A nanobody and its variants against an AMIN domain-containing protein

The target, from a betaproteobacterial AMIN domain-containing protein: MTIRSAFAFAAALALPLASHAADPVKIEIFLGGQLKQSVTLVGPNASARFTPHEMPDTTLELRLIAPEPVILEMKETAGQGAGSEAIGRIKLVSAGSSVAVADIKGNRFHNPYVLVRKD

The starting nanobody: EVQLVESGGGLVQPGGSLRLSCAASGFLISDYDMSWVRQAPGKGLEWIGRIDDDSKTYYNPSLKSLVTISRDNSKNTLYLQMNSLRAEDTATYYCARIVRQDGYVTIIWGQGTTVTVSS

Here is the predicted structure of the unmutated complex.
């Protein structure tokens, strides 16, 4: 029987496999203090695409550009039409560090997400 | 050594006002974008707003009518004025220095000051 019901894992892992376990990068995404998504990225160029909790018209994609220091590329697609997409790069130097996307110069994100590095 | 020390928290009744302070040392606040975030009990971080090095301010749309960010460069101190406080504004409030390098944002946090809004 094939496994076909992976929507719960739609934001899950797109992992390159390494010969040794790469250290996971764990990110929590908050809006208004509410947890919208937990994401684990393992290995260079790992990415995840998902619809955040209770945000059915929004797709987020998070891509690990560099593992040390952690540099992420985040893409938001919210709504339809021109101006629906925003993209930004986020540096999280250590576990526990956080960034509000509204603090990115030139920020075009539709929502003031806060990203927290948990690993 | 870079430090941020928040103060001015305490107990306040609903509808009240409070001004929080963030004393900076080891750097000049006039040289950096500075932001305020908060964390309500049991919740994640919520971005409040930012003041840039040209003193232009930016606010979370959901809080815009309730808060004002300012600074006094001669005292190297950042302020958050909060008005019409509600029970949901109960949180620990943090100031942050924003550092931008090569299109990235990194954050240095203070230790927080706690505001309790209760009748």
């Amino acid at each position: 029987m094939t496994i076909r019901s992976a929507f719960a894992f739609a934001a899950a892992l797109a992992l390159p496999l390494a010969s040794h376990a790469a250290d996971p990068v764990k990110i929590e995404i908050f809006l208004g203090g509410q947890l919208k998504q937990s994401v684990t990225l393992v290995g260079p160029n790992a990415s995840a695409r998902f619809t955040p909790h209770e945000m059915p018209d929004t797709t987020l994609e998070l891509r690990l550009i560099a593992p040390e220091p952690v540099i992420l590329e985040m893409k938001e697609t919210a709504g339809q039409g021109a101006g629906s997409e925003a993209i930004g790069r986020i540096k999280l130097v250590s576990a526990g560090s956080s960034v509000a996307v509204a603090d990115i110069k030139g920020n075009r994100f539709h929502n003031p997400y806060v990203l927290v590095r948990k690993d | 050594e870079v430090q941020l020390v928040e103060s001015g928290g305490g107990l306040v009744q609903p509808g009240g006002s409070l001004r929080l302070s963030c004393a900076a040392s080891g750097f000049l606040i006039s040289d950096y974008d500075m932001s305020w975030v908060r964390q309500a009990p049991g919740k994640g971080l919520e971005w409040i707003g930012r003041i840039d090095d040209d003193s232009k301010t930016y606010y979370n749309p959901s809080l815009k009518s309730l808060v004002t960010i300012s600074r006094d460069n001669s005292k190297n101190t950042l302020y958050l004025q909060m008005n019409s406080l509600r029970a949901e504004d109960t949180a620990t409030y943090y100031c942050a220095r924003i550092v931008r390098q090569d299109g990235y944002v990194t954050i240095i946090w203070g230790q927080g000051t706690t505001v309790t809004v209760s009748s």

Residues are numbered sequentially along each chain, not by an antibody scheme. Every structure and binding outcome here was computed rather than measured.

The site combined several target strands and loops with a helical stretch at Ala102 and Asp103. In the starting model, binder Ser35 (CDR1) and Trp47 (framework) hydrogen-bonded to target Asp103, Arg50 (CDR2) formed a salt bridge with it, and Ile98 (CDR3) rested against it. Other CDR3 residues lay along target Ile71, Arg89, Lys91, Val99, Ile104 and Lys105, a mixture of hydrophobic and positively charged side chains.

Once Gln101→Asp was in place in CDR3, the binder was predicted to hold the target far more tightly. Both side chains only grazed target Lys91, so the contacts did not explain the gain, although a negative charge may attract a lysine without touching it closely. This variant became the working design.

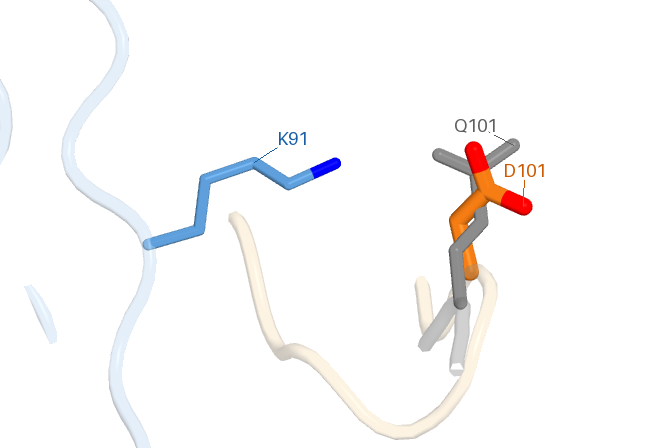
Gln101→Asp beside target Lys91, with the old side chain gray, the new one orange and the target blue. In every panel, a dashed line is a polar contact in that particular model; the text goes by what most predictions agree on, which may be fewer bonds.

The thing to know about Arg100→Asn, also in CDR3, is that it weakened the predicted interaction. Arginine had hydrogen-bonded to the backbone of target Asp103 while leaning on the similarly charged target Lys105. Asparagine still touched the lysine and removed the repulsion, but lost the hydrogen bond, which apparently mattered more. The working design kept arginine.

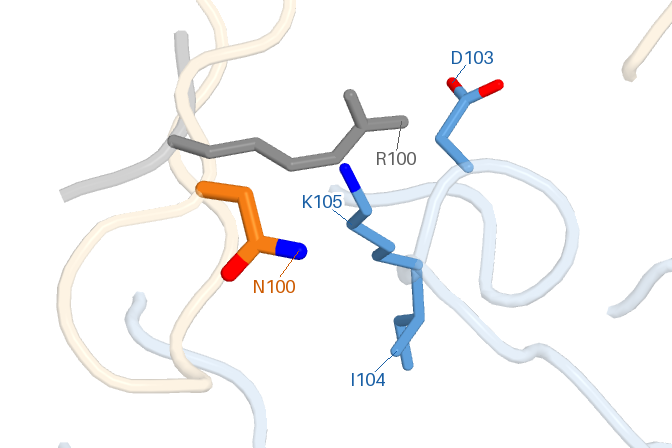
Arg100→Asn with target Asp103, Ile104 and Lys105.

The Ile98→Glu variant was expected to bind far worse and was set aside. Isoleucine had lain against target Asp103, whereas the variant could not be placed reliably on the target. Repulsion between neighbouring carboxylates is a plausible cause.

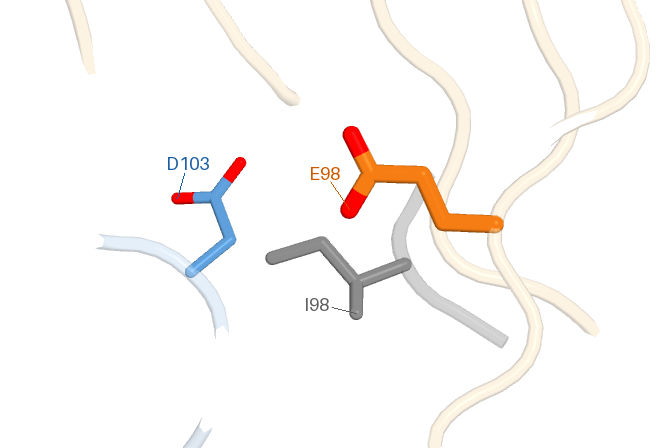
Ile98→Glu with target Asp103.

The next step, Arg50→Ile/Ile107→Met, sent predicted binding far below that of the working design, and neither edit was kept. Binder Arg50 had touched target Asp103 and hydrogen-bonded to the backbone of target Ala102, while binder Ile107 had touched target Val99. No dependable complex emerged. An isoleucine side chain cannot hydrogen-bond, but this step could not separate the effects of the two edits.

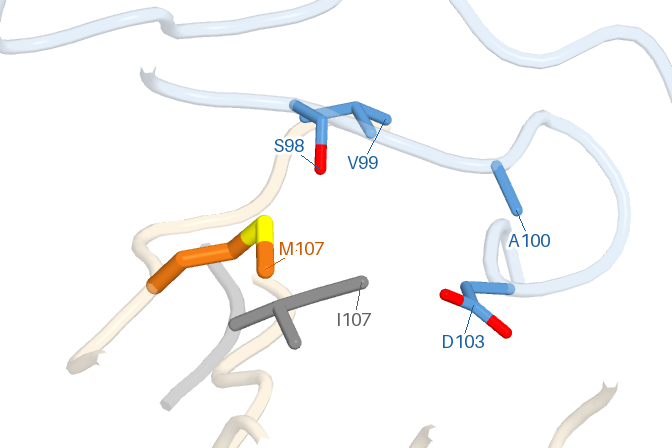
Ile107→Met with target Ser98, Val99, Ala100 and Asp103.

With Arg50→Tyr alone, the modelled binder held the target far more loosely, and the edit was dropped. Its position on the target was uncertain. Tyrosine is neutral and rigid, so it probably could neither complement target Asp103 nor reach the Ala102 backbone as arginine had.

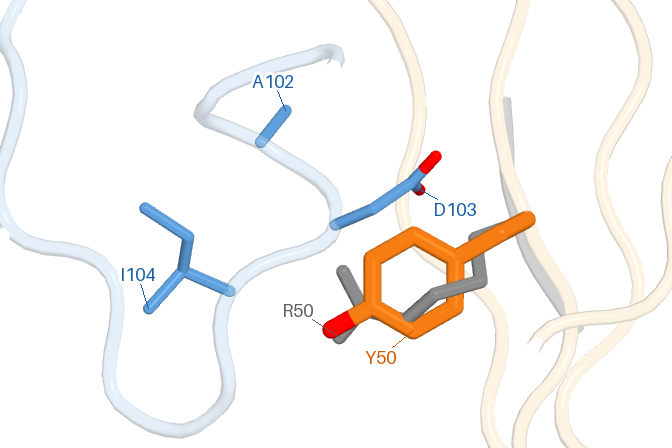
Arg50→Tyr laid onto the earlier pose, with target Ala102, Asp103 and Ile104.

Asp52→Pro/Ile98→Val greatly weakened the computed interaction and was discarded. Binder Asp52, in CDR2, had brushed target Lys105, and binder Ile98 had touched target Asp103, but the new contacts could not be trusted. Proline removes a charge and constrains the backbone, while valine offers less packing surface. Either could have been responsible.

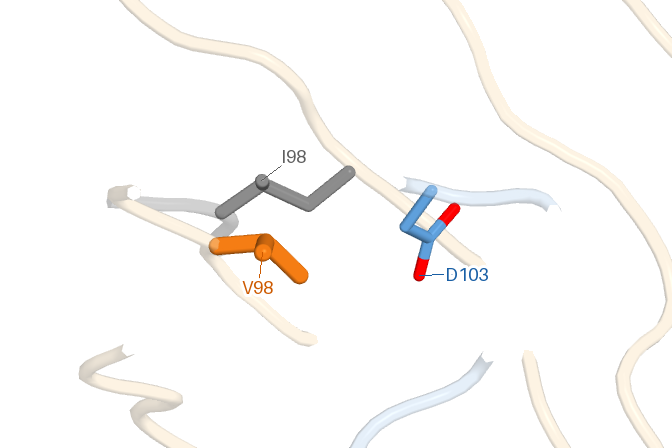
Ile98→Val laid onto the earlier pose, with target Asp103.

The Tyr104→Trp variant was predicted to bind worse, so tyrosine stayed. Both rings at this CDR3 position lay against target Ile71, Arg89 and Lys91. The contacts therefore left the loss unexplained, though the larger ring may have fitted less comfortably.

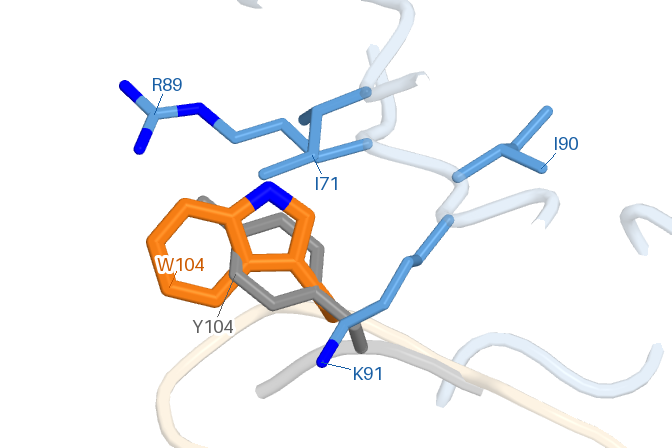
Tyr104→Trp with target Ile71, Arg89, Ile90 and Lys91.

Ser35→Arg took predicted binding sharply down from the working design and was not retained. Serine had hydrogen-bonded to target Asp103, and the variant had no convincing bound arrangement. Arginine beside aspartate sounds attractive, but an opposite charge helps only if it fits, and space here was probably tight.

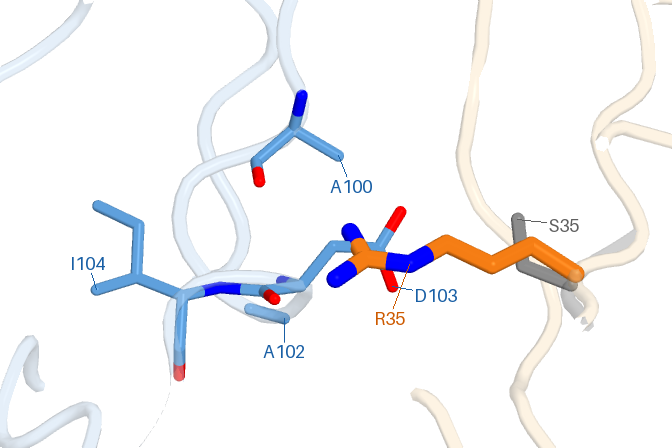
Ser35→Arg laid onto the earlier pose, with target Ala100, Ala102, Asp103 and Ile104.

Once Arg50→Asn was made, the binder was expected to attach far more loosely, and arginine again remained. The model could not settle on a complex. Asparagine can donate hydrogen bonds, but it is short and uncharged, suggesting that polarity alone could not replace arginine's contacts with target Ala102 and Asp103.

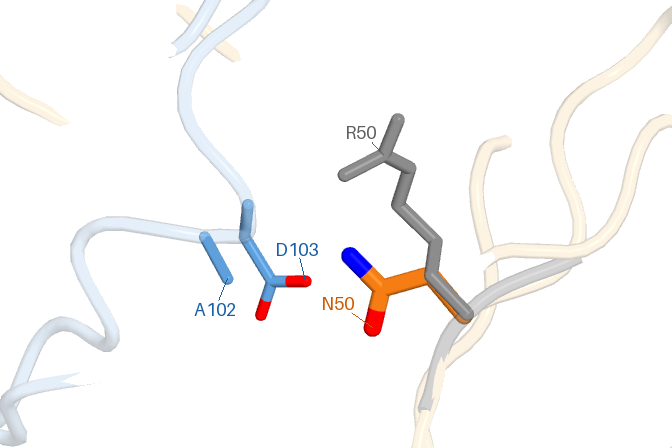
Arg50→Asn laid onto the earlier pose, with target Ala102 and Asp103.

The effect of Thr106→Ser/Ile107→Leu, in CDR3, was to strengthen the predicted interaction, and both edits entered the working design. Serine settled against target Lys91, which threonine had only skimmed, and leucine kept the contact with target Val99. Binder Val105 gained a backbone-to-backbone hydrogen bond with target Lys91, while binder Arg50 stopped resting on target Asp103. The pair may have let CDR3 lie closer to the target strand, but neither edit could be credited alone.

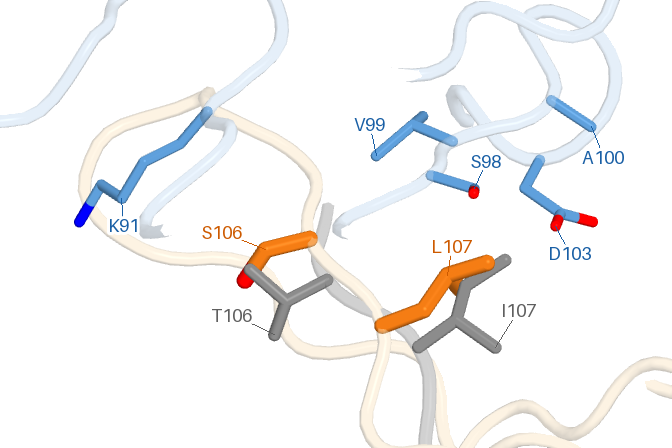
Thr106→Ser/Ile107→Leu with target Lys91, Ser98, Val99, Ala100 and Asp103.

The Leu107→Met variant was predicted to bind about equally well, and the working design kept leucine. Methionine also touched target Val99, and binder Arg50 regained its contact with target Asp103. This position seemed to accept either hydrophobic side chain.

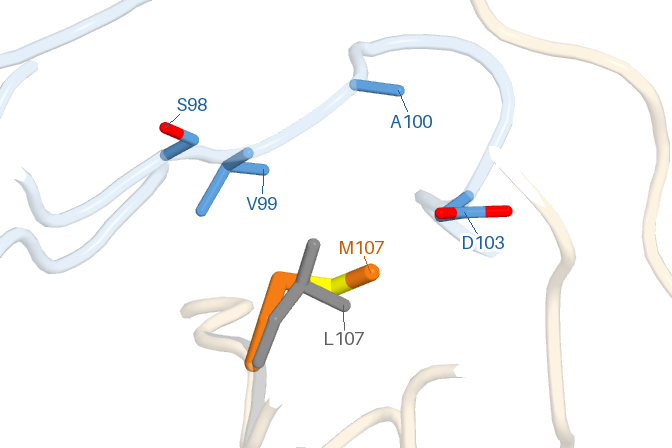
Leu107→Met with target Ser98, Val99, Ala100 and Asp103.

Arg50→Lys/Tyr104→Trp brought computed binding far down and was rejected. Lysine kept the hydrogen bond to the target Ala102 backbone and also bonded to that of Ile104. Tryptophan, however, lost tyrosine's contacts with target Ile71 and Arg89 and scarcely reached Lys91, and binder Arg100 lost its bond to the target Asp103 backbone. Tryptophan had already been unfavorable in an earlier working design, so lysine's share of the loss remained unknown.

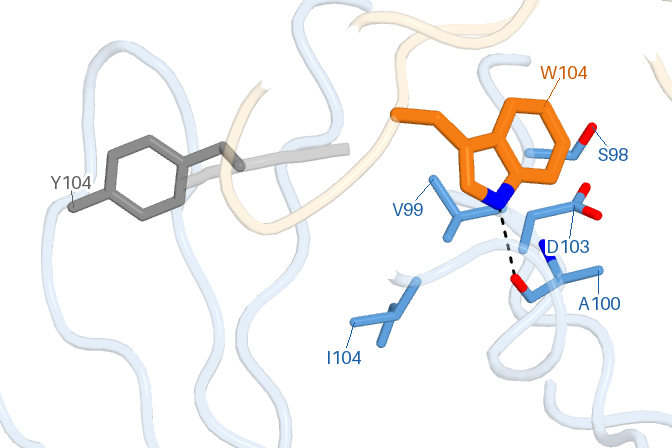
Tyr104→Trp, with the old binder laid onto the new pose and target Ser98, Val99, Ala100, Asp103 and Ile104 drawn.

With Ser35→Tyr in place, the predicted grip was far looser, so serine stayed. No reliable placement showed what became of the hydrogen bond to target Asp103. Tyrosine also carries a hydroxyl, but on a bulky ring, again suggesting a shortage of room.

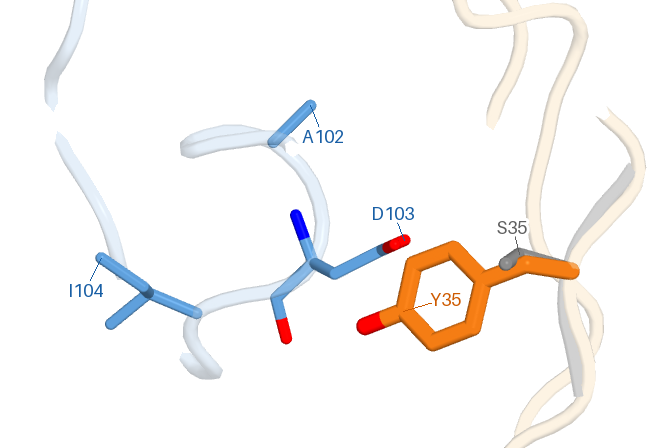
Ser35→Tyr laid onto the earlier pose, with target Ala102, Asp103 and Ile104.

Ser35→Lys/Arg100→Leu severely weakened the modelled interaction and was not carried forward. Both original residues had hydrogen-bonded to target Asp103, and the variant gave no trustworthy complex. Lysine may have crowded the site, and leucine has no polar side-chain group, but their effects could not be told apart.

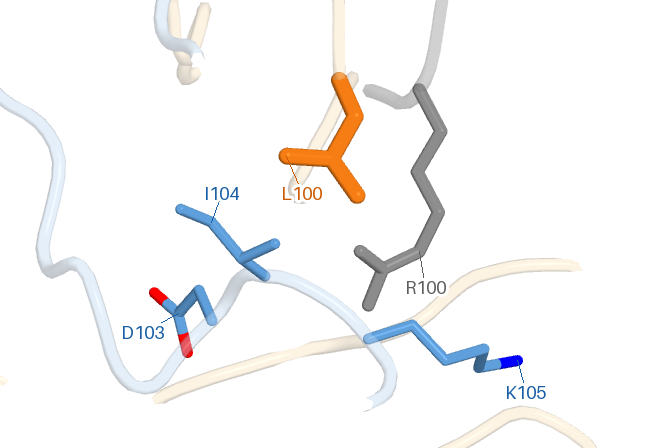
Arg100→Leu laid onto the earlier pose, with target Asp103, Ile104 and Lys105.

The Ile98→Arg variant was expected to bind worse, and isoleucine was retained. Instead of resting on target Asp103, the new arginine hydrogen-bonded to its backbone and brought positive charge near target Lys105. Binder Arg100 lost its contacts with both residues, as though displaced. Binder Asp102 gained a salt bridge with target Lys91 and binder Arg50 touched target Asp103 again, but these gains apparently did not compensate.

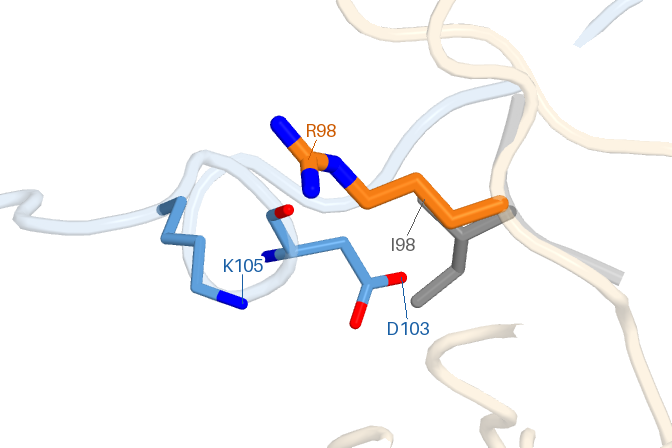
Ile98→Arg with target Asp103 and Lys105.

Arg100→Tyr raised predicted binding above that of the working design and was kept. Tyrosine preserved the hydrogen bond to the target Asp103 backbone and, in place of packing against target Lys105, bonded to its backbone too. Binder Asp53 gained a salt bridge with that lysine, and binder Arg50 again rested on target Asp103. The likely advantage over asparagine was that tyrosine removed the charge repulsion without giving up the backbone bond.

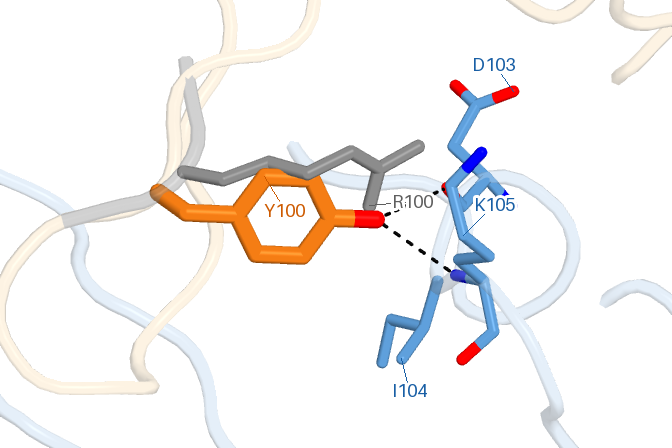
Arg100→Tyr with target Asp103, Ile104 and Lys105.

The best design overall carried Arg100→Tyr/Gln101→Asp/Thr106→Ser/Ile107→Leu. It was predicted to bind far better than the start, with a confidently modelled interface.

Its sequence: EVQLVESGGGLVQPGGSLRLSCAASGFLISDYDMSWVRQAPGKGLEWIGRIDDDSKTYYNPSLKSLVTISRDNSKNTLYLQMNSLRAEDTATYYCARIVYDDGYVSLIWGQGTTVTVSS

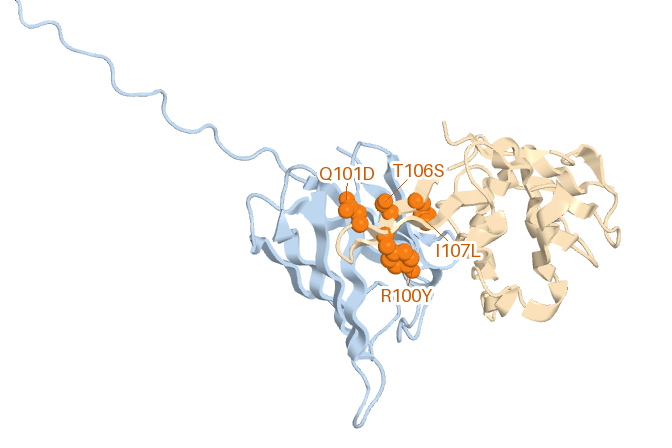
The whole final complex, with the target pale blue, the binder pale orange and side chains that differ from the start as orange spheres.

The predictions favored a binder that fitted closely around target Asp103, with a small hydrogen-bonding serine at 35, a long, positive arginine at 50 and a hydrophobic isoleucine at 98. Every variant that altered one of these ranked lower. Binder Trp47 also bonded to that aspartate, and framework Leu45 and Trp109 touched target Val114 and Ser98 respectively, although none was varied.

Near the target's lysines, the predictions favored acidic or neutral partners. In the final model, binder Asp101 formed a salt bridge with target Lys91, binder Asp33, Asp52 and Asp53 did so with target Lys105, and the uncharged binder Tyr100 reached the target backbone. Along the target strands, the preferred binder residues were Tyr104 and a small Ser106 paired with leucine or methionine at 107. The choices to avoid, by these predictions, were bulk at 35, a neutral replacement at 50, either charge at 98, a side chain at 100 that gave up the backbone hydrogen bond, and tryptophan at 104.